Biochemist: The target is an ArnR1-like winged helix-turn-helix domain-containing protein from Nitrososphaeria: MDDFNFANKDVQYLADRLLNKLYIESKGDEWISIPIVPLYNKILEQTTEPPDDLLKKHVLQCLAGEGFIEIDHALEEIHITYEGKRYLNKVPSLS

The starting nanobody, numbered sequentially along its chain, is: EVQLVESGGGLVQAGGSLRLSCAASGFTVSDEYSYWYRQAPGKEREWVAAIYFRDITDYADSVKGRFTISRDNSKNTVYLQMNSLKPEDTAVYYCNVLEFTGLFDFDDYWGQGTQVTVSS

Structural biologist: All the structures and binding outcomes here are computed, not measured.

Biochemist: The first trial is D31N/G102R. The binder's D31, in CDR1, grazes target K9, and G102, in CDR3, grazes target Q12. What happens?

Structural biologist: The modelled interaction gets stronger, so this becomes the current lead. N31 brushes target F6 and K9, and R102 brushes F4 and Q12. The binder's F100 and L103 now pack against F4, and that extra nonpolar contact may explain the gain.

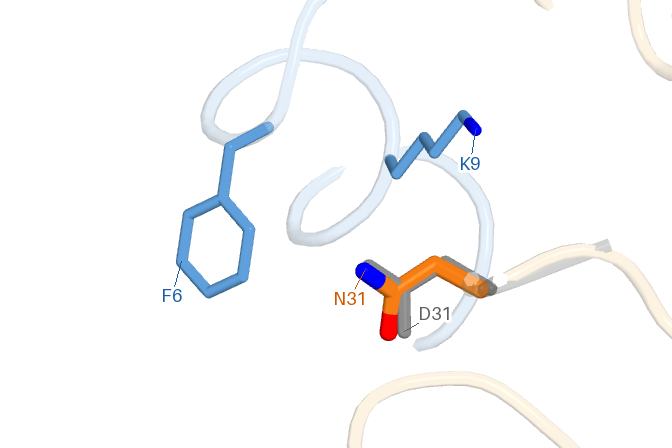
D31N beside target F6 and K9, with the old side chain gray, the new one orange and target residues blue. These views use one predicted model apiece and draw its polar contacts as dashes; the text counts only contacts that most of the models share.

Biochemist: What about R54K/F100L/F106V? In CDR2, R54 rests on target F6. In CDR3, F100 meets target F4 and Q12, and F106 meets K90 and V91.

Structural biologist: It is a far poorer predicted binder, with no reliable placement on the target. Replacing both rings with smaller side chains may remove too much packing surface, though R54K could contribute.

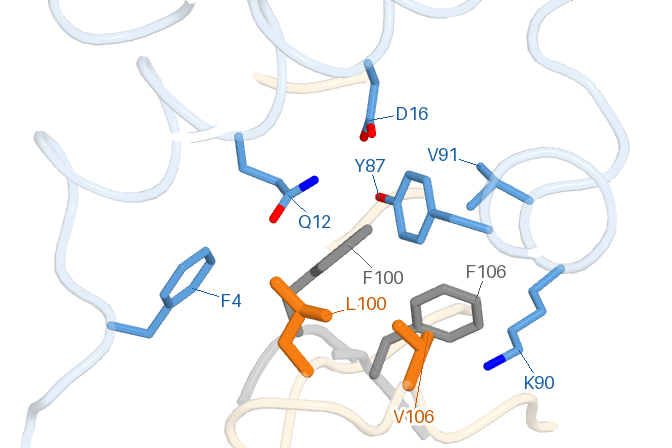
F100L/F106V laid onto the earlier design's pose, near target F4, Q12, K90 and V91.

Biochemist: And F53P/R54T? F53 lies against target F6, K9, D10 and Y13, with R54 also on F6.

Structural biologist: Predicted binding is about the same, and the lead stays. P53 keeps target K9 and Y13, and T54 reaches Y13. The binder's E32 loses its salt bridge to K9, among other losses, while L103 gains target N8. This stretch of CDR2 seems adaptable.

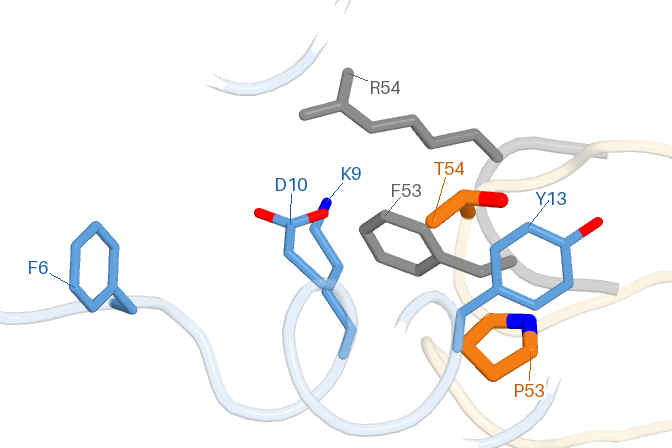
F53P/R54T with target F6, K9, D10 and Y13.

Biochemist: Next is E32N/L103A. E32 has that salt bridge to target K9, and L103 packs against target F4, V11 and Q12.

Structural biologist: The modelled interaction weakens. N32 makes no stable contact, A103 only skims target F4 and Q12, and the binder's F53 leaves Y13. A new hydrogen bond from N31 to target K9 apparently cannot offset the lost charge pair and packing.

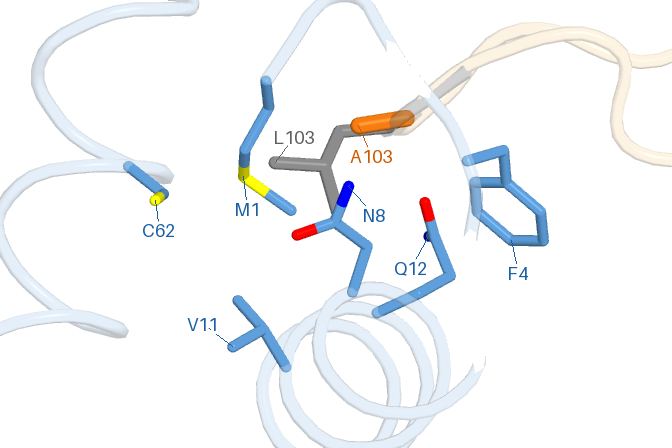
L103A near target F4, V11 and Q12.

Biochemist: How does N31D/N96L fare? N31 lightly touches target F6 and K9, while N96, in CDR3, has no steady partner.

Structural biologist: This is a better predicted binder and becomes the current lead. The restored D31 only grazes target K9, but L96 packs on target P92, joined by L98, which leaves V91. L103 also gains target N8. Leucine suits proline's nonpolar ring, a plausible but unisolated source of the gain.

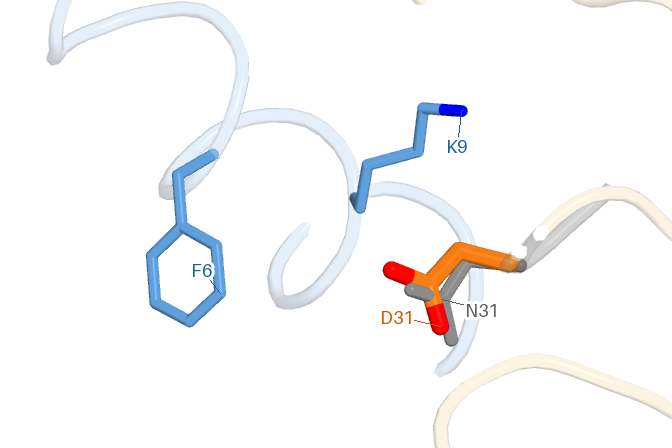
N31D beside target F6 and K9.

Biochemist: Then Y52I/R54G/L103P? Y52, in CDR2, lies on target Y13 and L94. R54 now forms a salt bridge with target D10, and L103 contacts N8, V11, Q12 and C62.

Structural biologist: The modelled interaction gets weaker. I52 merely brushes target L94, G54 brushes Y13, and P103 packs on F6 instead. The binder's F53 loses K9 and D10, and L96 loses P92. With losses so widespread, the cause is hard to place.

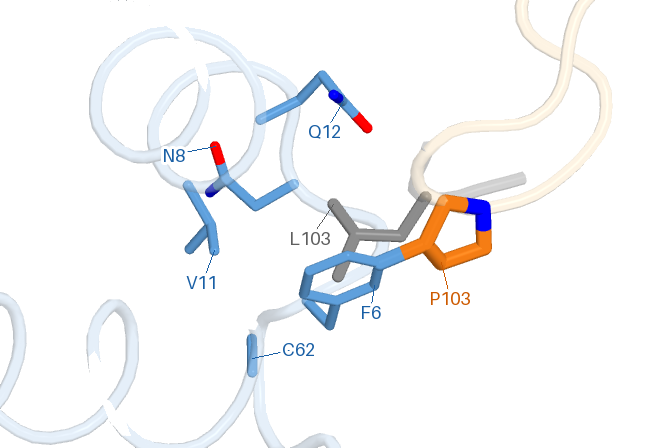
L103P with target F6, N8, V11, Q12 and C62.

Biochemist: Consider Y35F/F53M/L103G. Y35, in CDR1, sits on target P92, F53 spans target F6, K9, D10 and Y13, and L103 covers the patch around V11.

Structural biologist: Predicted binding is much weaker, and no dependable pose emerges. Removing a hydroxyl, a ring and a whole side chain may disturb too many places at once.

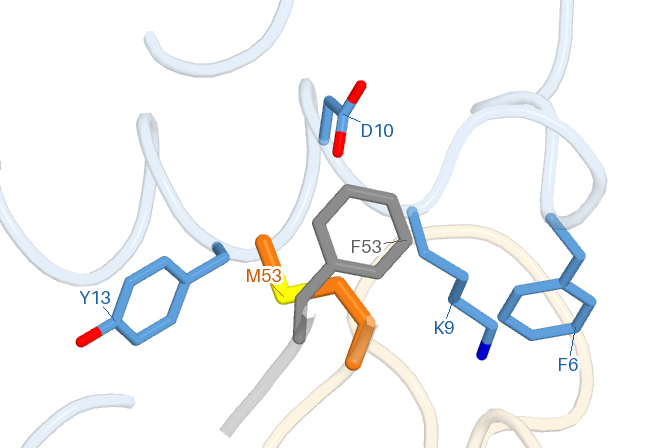
F53M near target F6, K9, D10 and Y13.

Biochemist: What does I56V/L103A do? I56, in CDR2, touches target Y13, and L103 reaches target N8, V11, Q12 and C62.

Structural biologist: It gives a poorer predicted binder. V56 still meets target Y13, whereas A103 gives up leucine's contacts and meets only F4. That points toward alanine being too short for this patch, without clearing V56.

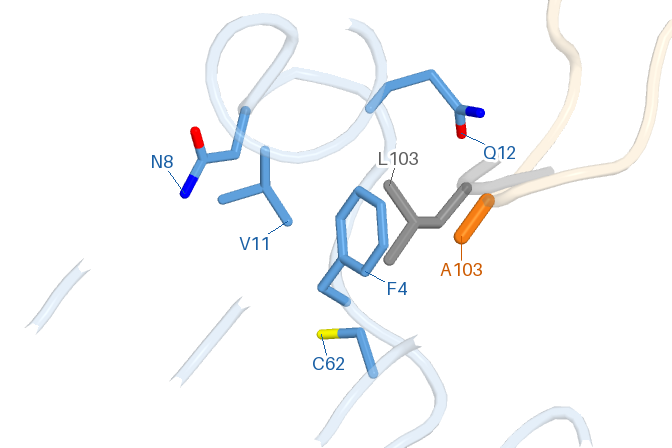
L103A with target F4, N8, V11, Q12 and C62.

Biochemist: And Y52F/R54S, where Y52 contacts target Y13 and L94 and R54 pairs with target D10?

Structural biologist: The modelled interaction is essentially unchanged, so the lead stands. F52 keeps target Y13 but not L94, and S54 has no lasting contact. The binder's D31 settles against K9 as L96 leaves P92. Both the tyrosine hydroxyl and this salt bridge look dispensable.

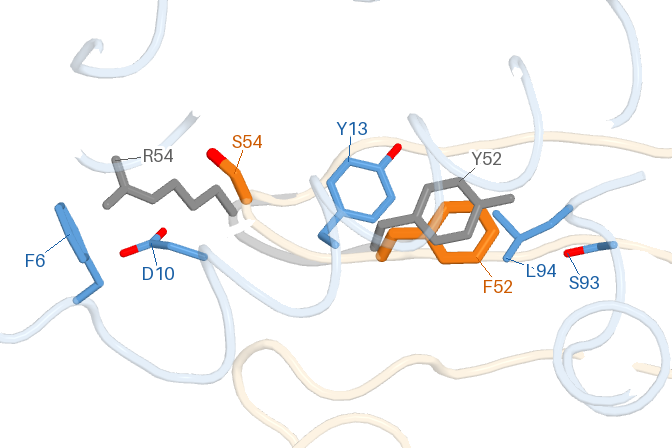
Y52F/R54S near target D10, Y13 and L94.

Biochemist: L96N/F100W/F106P changes CDR3. L96 rests on target P92, F100 on Q12, and F106 on K90 and V91. What follows?

Structural biologist: A weaker modelled interaction. W100 spreads over target F4, Q12, Y87 and V91, but N96 and P106 make no steady contact, and the binder's L98 leaves P92. The larger ring apparently cannot compensate for the packing lost along target K90 to P92.

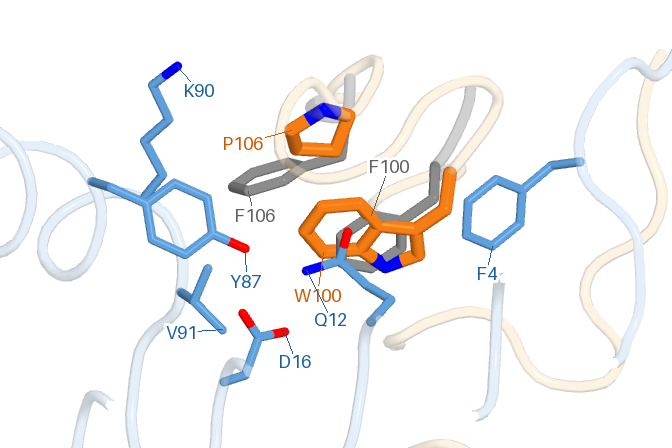
F100W/F106P with target F4, Q12, Y87, K90 and V91.

Biochemist: What of L103K/F106L? L103 sits against target N8, V11, Q12 and C62, and F106 against K90 and V91.

Structural biologist: The variant is a poorer predicted binder. K103 packs on target F4 and V11, L106 retains only K90, and the binder's L98 moves from P92 to V91. Lysine's charge may suit the V11 patch badly, or leucine may cover less than the ring it replaces.

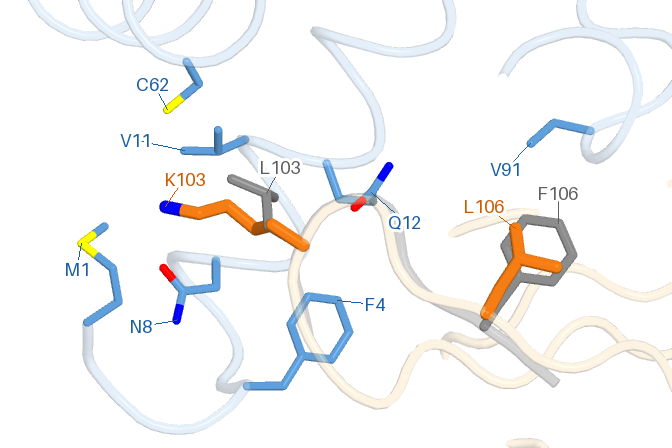
L103K/F106L near target F4, V11, Q12, C62 and V91.

Biochemist: Now take R54G/L96N/L103P. R54 pairs with target D10, L96 lies on P92, and L103 occupies the V11 patch.

Structural biologist: Predicted binding holds about level, and the lead is kept. G54 and N96 have no stable partners, and P103 just skims target Q12. The binder's D31 and F100 gain packing on K9, though that hardly explains the tolerance. So L103 is not indispensable, and Y52I becomes a suspect in the earlier trial sharing R54G/L103P.

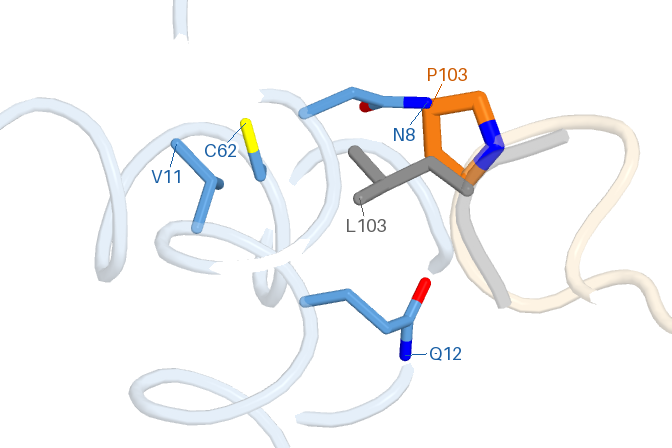
L103P beside target N8, V11, Q12 and C62.

Biochemist: How about L98V/F104Y? L98 touches target P92. F104, in CDR3, nestles among target Q12, A15, C62, L63, E66, F68 and Y87, and its backbone hydrogen-bonds to Q12.

Structural biologist: The modelled interaction gets far weaker. Yet V98 keeps target P92, F106 gains it, and Y104 loses only C62. The contacts don't account for so large a drop. Perhaps the added hydroxyl is costly to bury in this largely nonpolar pocket, but the valine may matter too.

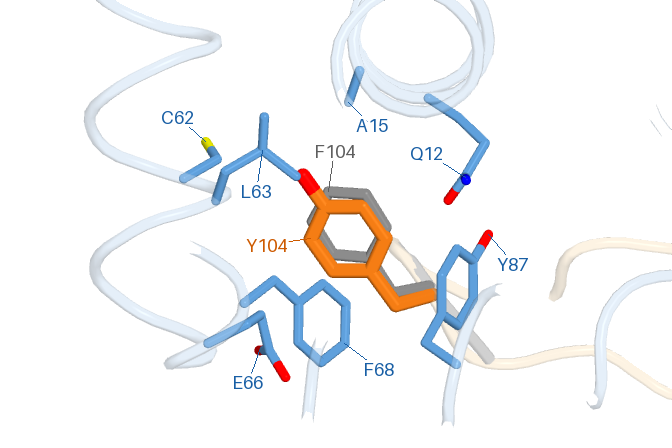
F104Y among target Q12, A15, C62, L63, E66, F68 and Y87.

Biochemist: And F53W/D58R? F53 packs along target F6, K9, D10 and Y13, while D58, in CDR2, has no steady contact.

Structural biologist: That is a much poorer predicted binder, which cannot be placed with confidence. Tryptophan may crowd the target helix, or the charge reversal may be unfavorable. The trial cannot separate them.

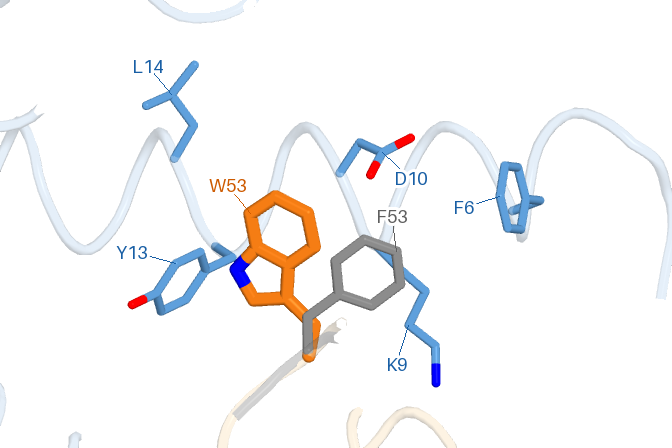
F53W laid onto the earlier design's pose, near target F6, K9, D10 and Y13.

Biochemist: What happens with S30Y/Y33F/F53H? In CDR1, S30 grazes target K9, and Y33 packs on target Y13 and D16, hydrogen-bonding to D16. F53 contacts F6, K9, D10 and Y13.

Structural biologist: The modelled interaction strengthens, making this the current lead. Y30 packs on target F6, and F33 trades D16 for K9 and Q12 while keeping Y13. H53 retains K9, D10 and Y13 and adds a hydrogen bond to D10. The binder's D31 backbone now hydrogen-bonds to K9, framework Y37 hydrogen-bonds to the backbone of target S93, and Y35 gains L94, though W47 leaves S93 and F106 leaves V91. Histidine plausibly suits a site that is partly flat and partly acidic, but the changes share the credit.

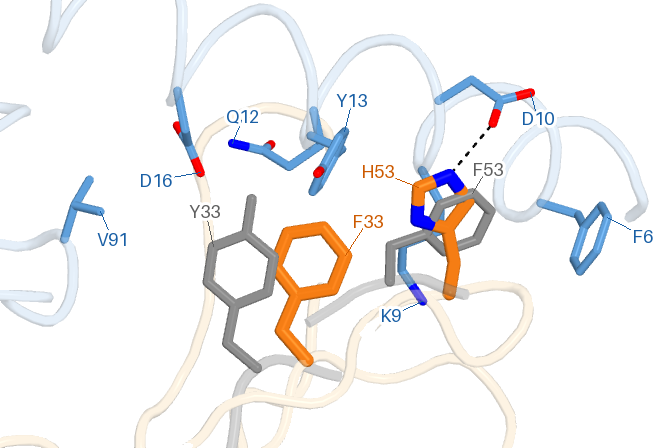
Y33F/F53H with target K9, D10, Q12, Y13 and D16.

Biochemist: From there, F33G/R102Y? F33 lies across target K9, Q12 and Y13, and R102 only brushes Q12.

Structural biologist: Predicted binding becomes far weaker. Y102 still just brushes target Q12, but G33 makes no stable contact. The binder's Y35 and W47 lose L94, and F100 loses K9, despite gains on S93 and V91. Removing the ring probably leaves a gap against the helix.

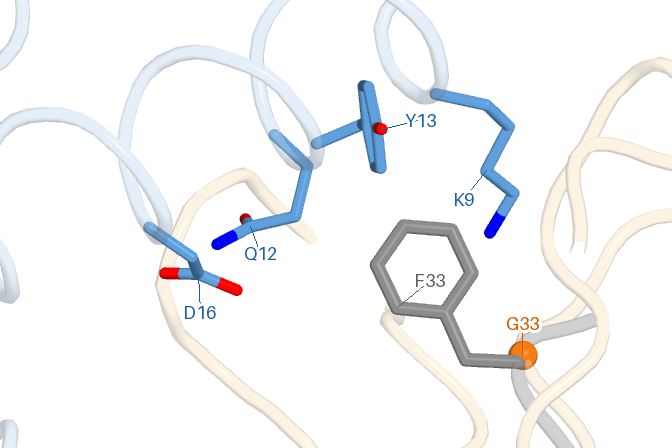
F33G near target K9, Q12, Y13 and D16.

Biochemist: What about Y35W/H53N? Y35 packs on target P92 and L94, while H53 packs on K9, D10 and Y13 and hydrogen-bonds to D10.

Structural biologist: The result is a poorer predicted binder. W35 swaps its packing for a hydrogen bond to target S93, and N53 keeps K9 and the D10 bond but loses Y13. The binder's W47 loses L94 and L103 loses C62, although F106 regains V91. Hydrogen bonds seemingly don't replace the lost packing.

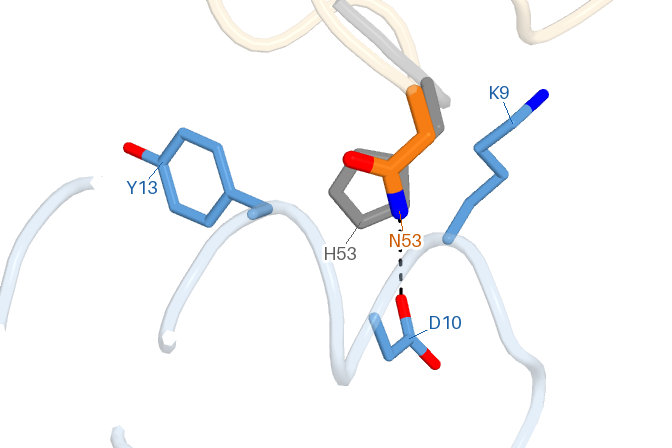
H53N beside target K9, D10 and Y13.

Biochemist: And D31V/Y35V? D31 rests on target F6 with its backbone bonded to K9, and Y35 covers target P92 and L94.

Structural biologist: The modelled interaction is much weaker, with no trustworthy pose. Valine may be too short to span the target's P92 loop, and D31V also removes a negative charge near K9.

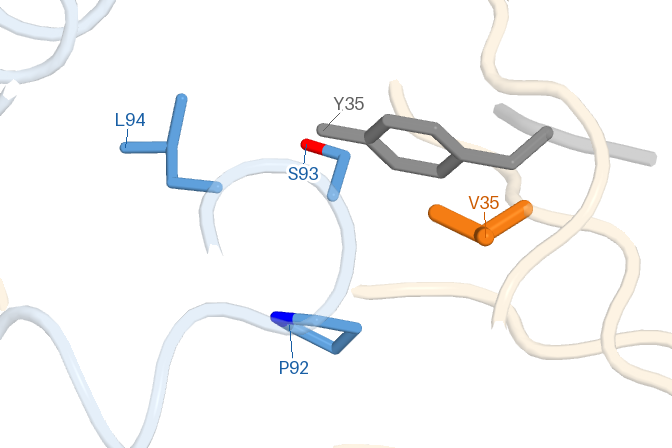
Y35V near target P92, S93 and L94.

Biochemist: How does L96D/F106Y do? L96 lies on target P92, and F106 on K90.

Structural biologist: It is a far poorer predicted binder. The pose shifts, and neither new residue holds a contact. The binder's F33 loses target K9, while Y35 and W47 lose L94. Asparagine was accommodated at position 96, so aspartate's charge beside a proline may be the problem, though the added hydroxyl could also interfere.

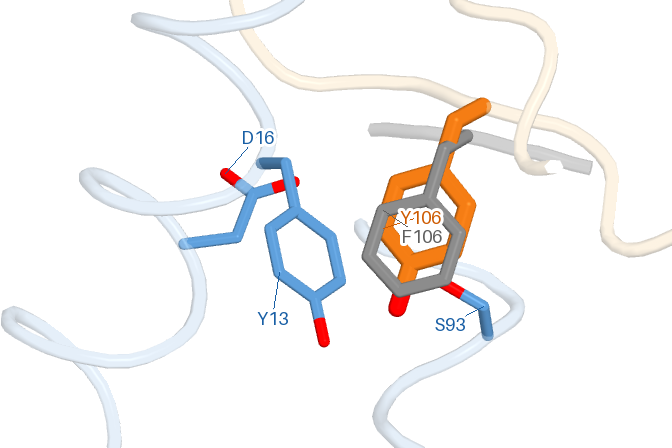
F106Y near target Y13, D16 and S93, with the old binder laid onto the new pose.

Biochemist: Which design comes out best overall?

Structural biologist: The one carrying S30Y/Y33F/F53H/N96L/G102R. It is a far better predicted binder than the start, with a confidently modelled interface: EVQLVESGGGLVQAGGSLRLSCAASGFTVYDEFSYWYRQAPGKEREWVAAIYHRDITDYADSVKGRFTISRDNSKNTVYLQMNSLKPEDTAVYYCLVLEFTRLFDFDDYWGQGTQVTVSS

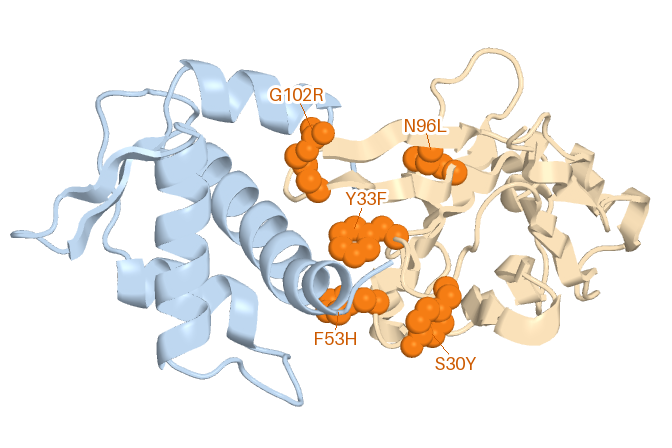
The final complex, target pale blue and binder pale orange, with side chains that differ from the start as orange spheres.

Biochemist: So what does this target want from a binder?

Structural biologist: The predictions favor rings along the target's F6 to Y13 helix: binder Y30 on F6, F33 and Y52 on Y13, F100 on K9 and Q12, and H53, which both packs and hydrogen-bonds to D10. Binder E32 complements target K9, while position 54 tolerates small residues.

They also favor the binder's F104 in the pocket lined by target A15, L63, F68 and Y87, and F106 on K90. The target's P92 to L94 loop suits binder Y35, leucines at 96 and 98, and framework Y37 and W47. Leucine is the safest choice at 103, though proline was tolerated once.

Changes always came in groups, so the cautions are inferences. The predictions discourage stripping the rings from binder positions 33, 52 and 106, replacing Y35, adding hydroxyls at 104 or 106, shrinking 103 to alanine or glycine, and putting a charge at 96 or 103.